# Antibody Fv substitutions against a DUF3310 domain-containing protein

Target, a DUF3310 domain-containing protein: MSVDLVNNPPHYSAFGFESLELLEKVFNLMPEKNMIFYIGNALKYSIRSKFKGNEIQDLKKIEFYIKRCSKLISEDFKIFESKEIMCYLTKISEKDFKLFLLINDIIHFALNPSQRNYNAVENHIKKYIRERI

Starting Fv, with heavy (H:) and light (L:) chains each numbered sequentially: VH: EVQLLESGGGLVQPGGSLRLSCAASGFTFSSYAMSWVRQAPGKGLEWVSAIRGRNGKTYYADSVKGRFTISRDNSKNTLYLQMNSLRAEDTAVYYCVKAPGEETFYLTGAFDSWGRGTTVTVSS VL: QSVLTQPPSVSEAPGQRVTIACSGSSSNIGNLFVSWYQQLPGKAPTLLIYYSRLRPSGVSDRFSGSKSGTSASLAISGLQSEDEADYYCAAVDLSLNATVFGGGTKVTVL

Folding the sequences together gives this model.
């Protein structure tokens, strides 16, 4: 199942790379392919939230899409390594460190979809939203 | 609470072998990448080897590749380093080290728990 | 010759601020995160900074990390005698496929 990137393409990224580059590398490594639509949208809104005037609504969309993954959690997965993903994360961290921390937790959950990692990202999103109200 | 205790160091002649062990406690051992880092007397730190928790994939510094073998026994919460064809430049304190959490990749260069070290001396 | 370059020593008076530089390349610091370690005399290293700027729980906010281009810096504010130690930067190097450390910097409190 593929994410509908044609109807909701990632917006221009000020981090020195196109957001689609990061998304495609994450999707390629995800052990639970049935999460791709939800993770793709969560990442899209994470990146978009920095550059749109409705940041809180975008952040609540992140929470919505991550919650859709709660029924898809798996404890039986192989951890994948990606130096390319780490390079993209470094670029994000140089421009917005708090946003990097959120995106890192989302990607870590996407690649390691355990209940513990789900809880960590859900709690992080709630904290991130509270800090912007 | 996290505890890492190295053992197996000692004096060995060049070309000899040693096996280092690291007993781990206070965390879910099988879920974390582990590494060995060494420090020659009066010198800085050098990363030696790493092993992932779940898939057991291994990584080695070029200086030890082909001579050292990292392994783990998740049922015994123990990390190992088999060192063969030892050279004088392998003389060091060897530290067992742990990555800080499941949200970090093993290749971030972050090690949040260190053992006290075990000394390996390679001398004729 | 370490892949990451640090000054061998720095010193400053108590209460002052000291900075430690760590110079790398695009194969490490330029594209990846930096960690910093404190090693007190006769002790194992302890993690001070990871992800270039983040402090683990229990590390004083007198320690701060930053990164720009292929260089990183550790700052110690409010310098105290217990800060006398060796400090190491670390990063993964993409070319070597390994974690690399700086040569270490000895901090002296005057």
């Amino acid at each position: 199942m593929s994410v509908d990137l044609v109807n909701n393409p990632p917006h221009y990224s000020a981090f020195g790379f196109e957001s689609l580059e990061l998304l495609e590398k994450v999707f390629n490594l995800m052990p639970e392919k049935n999460m791709i639509f939800y993770i793709g949208n969560a990442l899209k809104y994470s990146i978009r939230s920095k550059f749109k005037g409705n940041e809180i609504q975008d952040l609540k969309k992140i929470e919505f899409y991550i919650k859709r993954c709660s029924k898809l959690i798996s404890e039986d997965f192989k951890i994948f390594e990606s130096k390319e993903i780490m390079c993209y994360l470094t670029k994000i961290s140089e421009k917005d460190f708090k946003l990097f921390l959120l995106i890192n937790d989302i990607i870590h959950f996407a690649l390691n979809p355990s209940q513990r990692n789900y809880n960590a990202v859900e709690n992080h999103i709630k904290k991130y939203i509270r800090e912007r109200i | 609470e996290v505890q890492l205790l190295e053992s197996g160091g000692g004096l060995v002649q060049p070309g000899g072998s040693l096996r280092l062990s690291c007993a781990a406690s206070g965390f879910t051992f099988s879920s974390y990448a582990m590494s060995w880092v060494r420090q020659a007397p009066g010198k800085g730190l050098e990363w030696v080897s790493a092993i992932r928790g779940r898939n057991g994939k291994t990584y080695y510094a070029d200086s030890v590749k082909g001579r050292f073998t990292i392994s783990r026994d998740n049922s015994k919460n123990t990390l190992y380093l088999q060192m063969n064809s030892l050279r004088a430049e392998d003389t060091a304190v060897y530290y067992c080290v742990k990555a800080p959490g499941e949200e970090t990749f093993y290749l971030t260069g972050a090690f949040d728990s260190w053992g006290r070290g075990t000394t390996v001396t390679v001398s004729s | 010759q370490s892949v990451l370059t640090q000054p061998p020593s720095v010193s400053e008076a108590p209460g002052q601020r000291v900075t430690i530089a760590c110079s790398g390349s695009s194969s490490n610091i330029g594209n990846l995160f930096v960690s910093w370690y404190q090693q007190l005399p006769g002790k194992a290293p302890t993690l001070l900074i990871y992800y270039s700027r983040l402090r683990p729980s229990g590390v004083s906010d007198r320690f701060s990390g930053s990164k720009s281009g292929t260089s990183a810096s550790l700052a110690i504010s409010g310098l105290q005698s217990e800060d006398e130690a060796d400090y190491y930067c670390a990063a993964v190097d993409l070319s070597l496929n390994a974690t690399v450390f700086g040569g270490g910097t000895k901090v002296t409190v005057l």

Every structure and binding effect here is a computational prediction, not a measurement.

## Design 1: H:Tyr106Glu, L:Phe33Ile

Predicted affinity decreases sharply from the starting design. In CDR-L1, L:Phe33 lies against target Met86, Leu89, Thr90, Ser93 and Phe100, while H:Tyr106 in CDR-H3 has no consistent partner. The variant cannot be placed reliably. Isoleucine may cover this largely nonpolar patch poorly, but either substitution could be responsible.

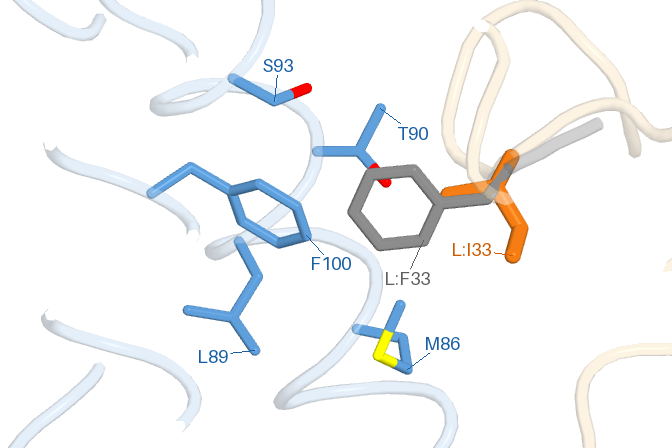
L:Phe33Ile (old side chain gray, new orange) is shown with target Met86, Leu89 and Phe100 (blue). Only one of the repeated predictions is pictured each time, with dashes for its possible hydrogen bonds; the description keeps to bonds found in a majority of the models.

## Design 2: H:Arg54Ser, H:Glu103Asp, H:Phe105Ile

Predicted affinity is essentially unchanged, so the starting design stays. In CDR-H3, H:Ile105 keeps target Leu111 and adds Ile85, Met86 and His108, while H:Asp103 loses a faint contact with His108. In CDR-H2, H:Ser54 holds target Phe77 but releases Ile79. Gains and losses may cancel.

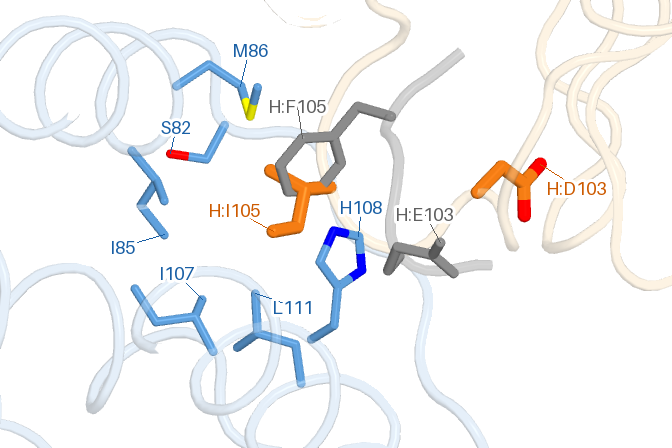
H:Phe105Ile and H:Glu103Asp appear near target Ile85, Met86, His108 and Leu111, with the old binder overlaid on the new pose.

## Design 3: H:Arg52Leu, H:Arg54Ser, L:Tyr51Arg

This combination is expected to be a much weaker binder. The two CDR-H2 arginines normally rest on target Ile79, while L:Tyr51 in CDR-L2 meets target Phe97 and Phe100 and hydrogen-bonds to Asn104. No dependable complex emerges, so a charge beside those aromatic rings is only one possible cause.

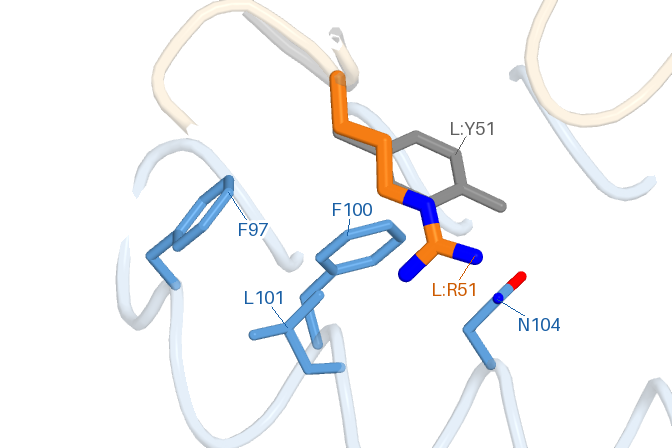
L:Tyr51Arg is shown with target Phe97, Phe100 and Asn104.

## Design 4: H:Gly101Arg, H:Glu103Asp

Predicted affinity increases greatly, and both CDR-H3 substitutions carry forward. Where glycine has no steady partner, H:Arg101 forms a salt bridge with target Asp105 and lies against His108. H:Asp103 only grazes target Ile79 and Asn112, and H:Tyr106 gains target Lys83. A long, positive side chain suits the acidic Asp105, although this pair does not isolate its effect.

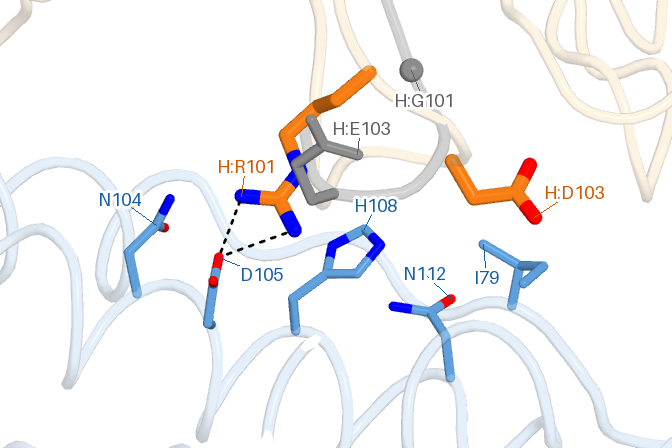
H:Gly101Arg and H:Glu103Asp appear with target Ile79, Asp105, His108 and Asn112.

## Design 5: H:Tyr59His, H:Arg101Asn

Relative to design 4, the pair is predicted to impair binding. Short, neutral H:Asn101 loses target Asp105 and His108. In CDR-H2, H:His59 only brushes target Glu81, where tyrosine donates a hydrogen bond. Both replacements may lack the necessary reach.

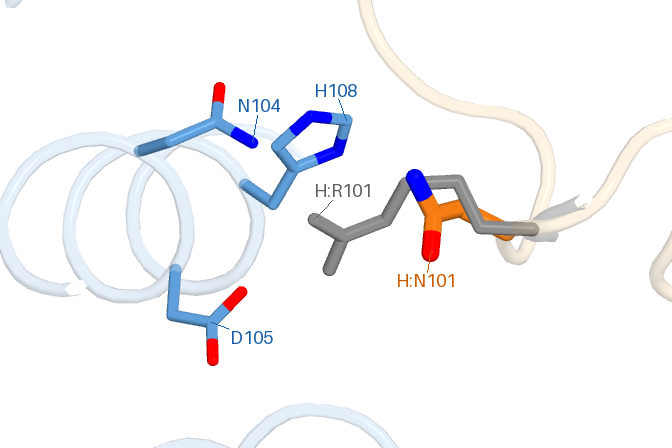
H:Arg101Asn is shown with target Asn104, Asp105 and His108.

## Design 6: H:Ser31Tyr, H:Thr104Ser, L:Val92Asp

The modelled interface improves, making this the best design so far. In CDR-H1, H:Tyr31 reaches target Arg116, which serine does not; aromatic rings often pair well with arginine. H:Ser104 in CDR-H3, like threonine, only skims target His108, and L:Asp92 in CDR-L3, like valine, has no regular partner. H:Glu102 gains a hydrogen bond to target Asn112. All three substitutions carry forward, their separate contributions unknown.

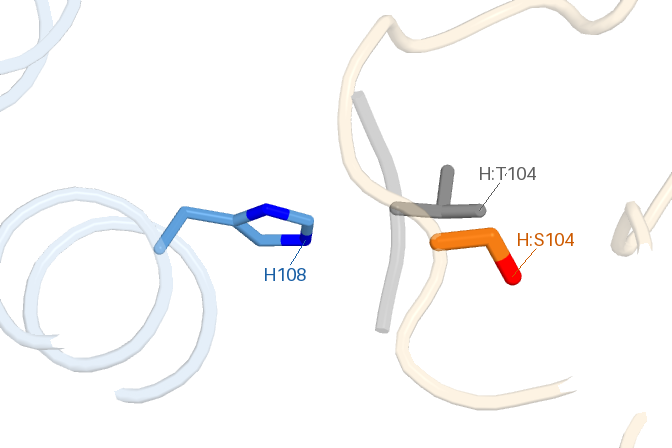
H:Thr104Ser appears beside target His108.

## Design 7: H:Tyr59Trp, H:Asp103Lys, L:Phe33Leu

Against design 6, predicted affinity decreases steeply. L:Leu33 keeps target Met86 and Phe100 but loses Thr90 and Ser93, and H:Trp59 touches target Glu81 without tyrosine's hydrogen bond. H:Lys103 gains a salt bridge to target Asp105, while neighbouring H:Glu102 loses its bonds to target Asn112 and Arg116. The new charge pair apparently cannot offset these losses.

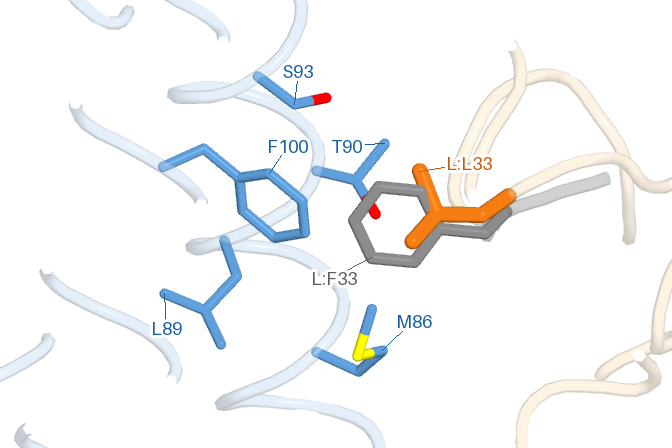
L:Phe33Leu is shown with target Met86, Thr90, Ser93 and Phe100.

## Design 8: H:Arg101Asn, L:Asn31Ile

A much weaker binder is expected. In CDR-L1, L:Ile31 retains the backbone hydrogen bond to target Thr90 and adds contact with Cys87. H:Asn101, however, again gives up target Asp105 and His108, which looks the likelier cause.

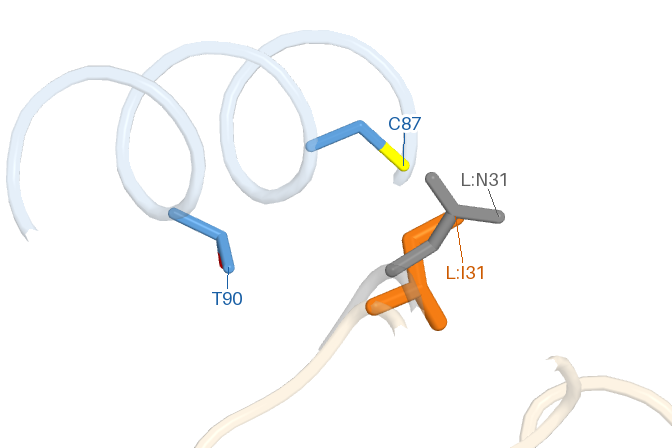
L:Asn31Ile appears with target Cys87 and Thr90.

## Design 9: H:Arg101Gly, L:Leu94Gly

With these two glycines, the modelled interface deteriorates. H:Gly101 has no side chain to engage target Asp105 or His108. In CDR-L3, L:Gly94 trades leucine's packing against target Lys83 for a backbone hydrogen bond. Extra packing elsewhere, including H:Tyr106 on target Met86, seems insufficient compensation.

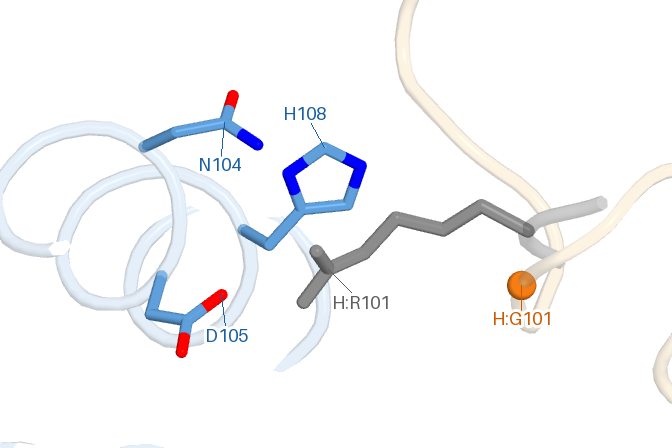
H:Arg101Gly is shown with target Asn104, Asp105 and His108.

## Design 10: H:Arg101Lys, H:Asp103Tyr, H:Tyr106Ala

These CDR-H3 substitutions are predicted to impair binding severely. H:Lys101 keeps the charge but scarcely reaches target Asp105 and loses His108, suggesting that arginine's flat, hydrogen-bonding tip matters. H:Ala106 also gives up tyrosine's packing against target Glu81 and Lys83, while H:Tyr103 makes only glancing contacts.

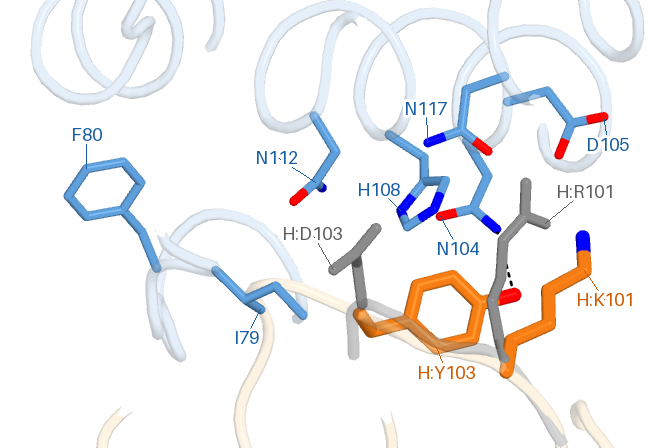
H:Asp103Tyr and H:Arg101Lys appear with target Ile79, Asn104, Asp105 and His108.

## Design 11: H:Asn55Asp, H:Arg101Lys, L:Tyr51Gly

Predicted affinity falls far below that of design 6. L:Gly51 removes the ring facing target Phe97 and Phe100, H:Asp55 charges a CDR-H2 position that touches target Ile79, and lysine replaces the arginine paired with target Asp105. Any of these could contribute, and the modelled pose is too uncertain to say more.

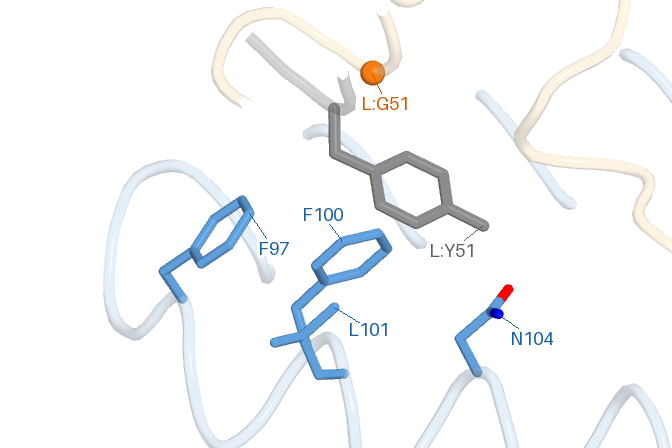
L:Tyr51Gly is shown with target Phe97, Phe100 and Asn104.

## Design 12: H:Asn55Phe, H:Phe105Leu

Expected binding stays about level, and design 6 remains the best design so far. H:Phe55 meets target Lys78 instead of Ile79. H:Leu105 loses target Phe80, Leu89, Ile107 and Leu111 but keeps Ile85, Met86, His108 and the backbone hydrogen bond with Ser82. Together with design 2, this suggests that position H:105 tolerates other sizeable hydrophobic residues.

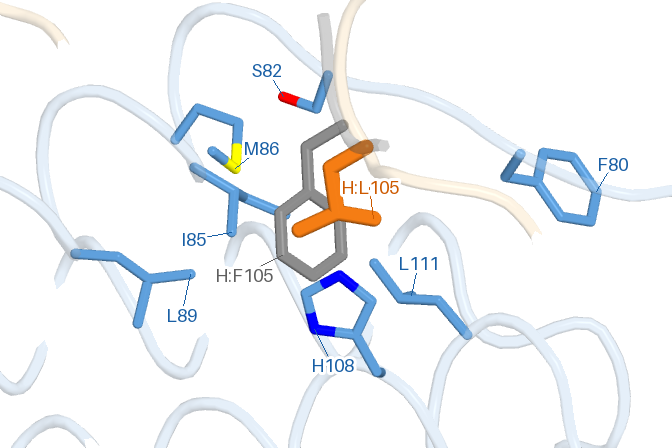
H:Phe105Leu appears with target Ser82, Ile85, Met86 and His108.

## Design 13: H:Arg52Lys, H:Ser104Phe, L:Leu54Phe

This design is expected to be a weaker binder. H:Lys52 loses arginine's hydrogen bond to the backbone of target Phe80, and H:Glu102 loses target Asn112. The new rings seem to offer little in return: H:Phe104 only grazes target His108, and L:Phe54 in CDR-L2 contacts target Phe97 as leucine does.

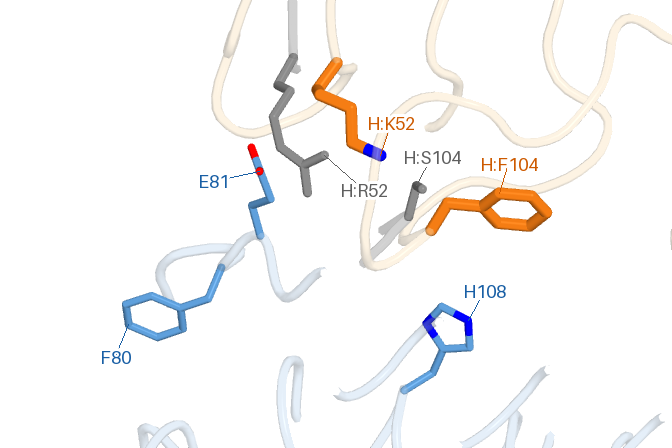
H:Ser104Phe and H:Arg52Lys are shown with target Phe80, Glu81 and His108.

## Design 14: H:Gly109Ala, L:Thr99Trp

Predicted affinity increases, and both substitutions are kept. Neither position, in CDR-H3 and CDR-L3 respectively, contacts the target steadily before or after, so the effect may be indirect, perhaps through loop shape. H:Tyr31 gains a hydrogen bond to target Arg116, H:Arg52 meets target Glu81, and H:Phe105 shifts some packing from target Leu89 to Ser82. H:Glu102 releases target Asn112.

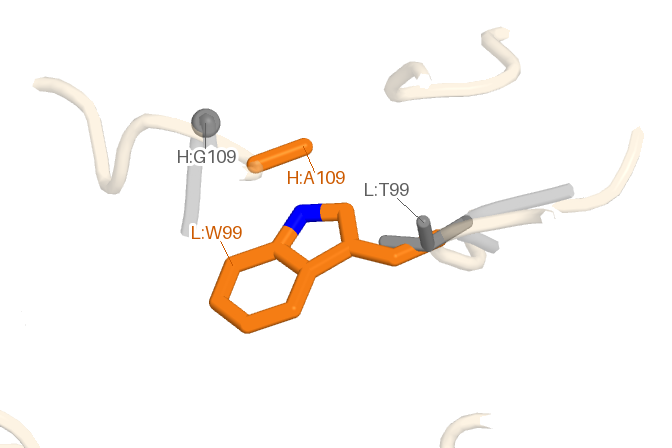
H:Gly109Ala and L:Thr99Trp are shown, with no target residue near enough to draw.

## Design 15: H:Asp103Arg, H:Ser104Phe, L:Leu32Glu

Compared with design 14, the modelled interface deteriorates greatly. H:Arg103 leaves target Ile79 for a salt bridge with Asp105. H:Phe104 replaces serine's hydrogen bonds to target His108 and Asn112 with broad packing and a backbone bond to Phe80. In CDR-L1, L:Glu32 loses leucine's close fit against target Met86 and Cys87, a surface probably unsuited to charge. H:Tyr31 also loses target Arg116, and H:Arg54 its bond to the target Glu75 backbone, so the added contacts may come at the expense of existing ones.

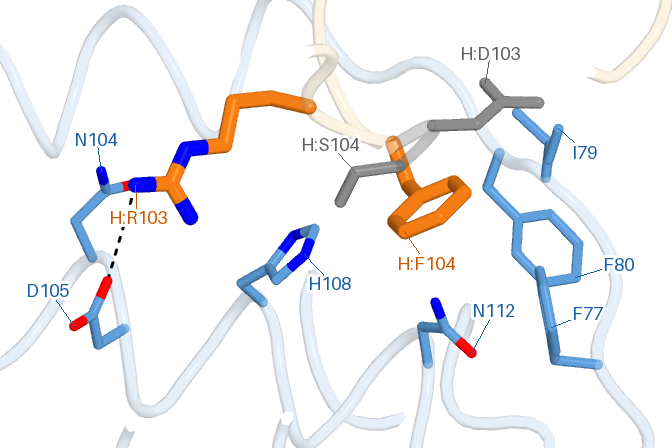
H:Ser104Phe and H:Asp103Arg appear with target Ile79, Phe80, Asp105, His108 and Asn112.

## What the predictions favor

Design 14 is the overall best, with predicted affinity far above the start: VH: EVQLLESGGGLVQPGGSLRLSCAASGFTFSYYAMSWVRQAPGKGLEWVSAIRGRNGKTYYADSVKGRFTISRDNSKNTLYLQMNSLRAEDTAVYYCVKAPREDSFYLTAAFDSWGRGTTVTVSS VL: QSVLTQPPSVSEAPGQRVTIACSGSSSNIGNLFVSWYQQLPGKAPTLLIYYSRLRPSGVSDRFSGSKSGTSASLAISGLQSEDEADYYCAADDLSLNAWVFGGGTKVTVL

It carries H:Ser31Tyr, H:Gly101Arg, H:Glu103Asp, H:Thr104Ser, H:Gly109Ala, L:Val92Asp and L:Thr99Trp, and its interface is modelled with confidence.

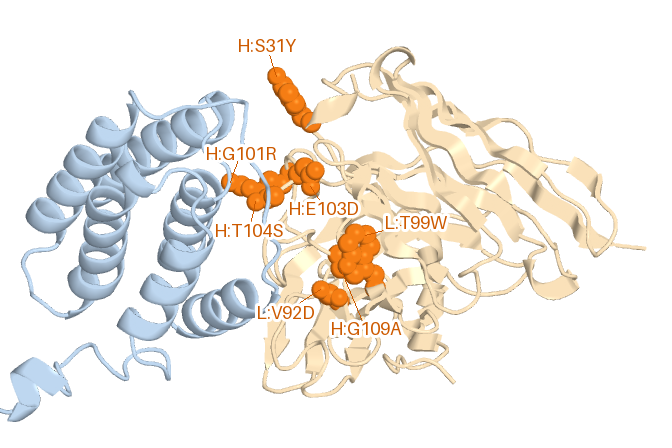
The whole complex shows the target in pale blue, the binder in pale orange and the substituted side chains as orange spheres.

On the light chain, the predictions favor aromatic and nonpolar side chains against the target's helical surface: L:Phe33 on Met86 and Phe100, L:Leu32 on Met86 and Cys87, and L:Tyr51 on Phe97 and Phe100, with a hydrogen bond to Asn104.

In CDR-H3, they favor H:Arg101 against target Asp105 and His108; every design that replaces it fares worse, even with lysine, though always alongside other substitutions. They also favor a sizeable hydrophobic residue at H:105 against target Ile85 and Met86, H:Tyr106 against target Lys83, and small, polar H:Ser104.

Complementary polar groups complete the interface. H:Arg52, H:Lys57 and H:Tyr59 surround target Glu81, H:Glu102 and H:Tyr31 hold target Arg116, and L:Asp92 pairs with target Lys83.

The predictions disfavor combinations that strip the light-chain aromatics, put charge against the nonpolar patches, or place bulky residues at H:103 and H:104, even when new contacts form.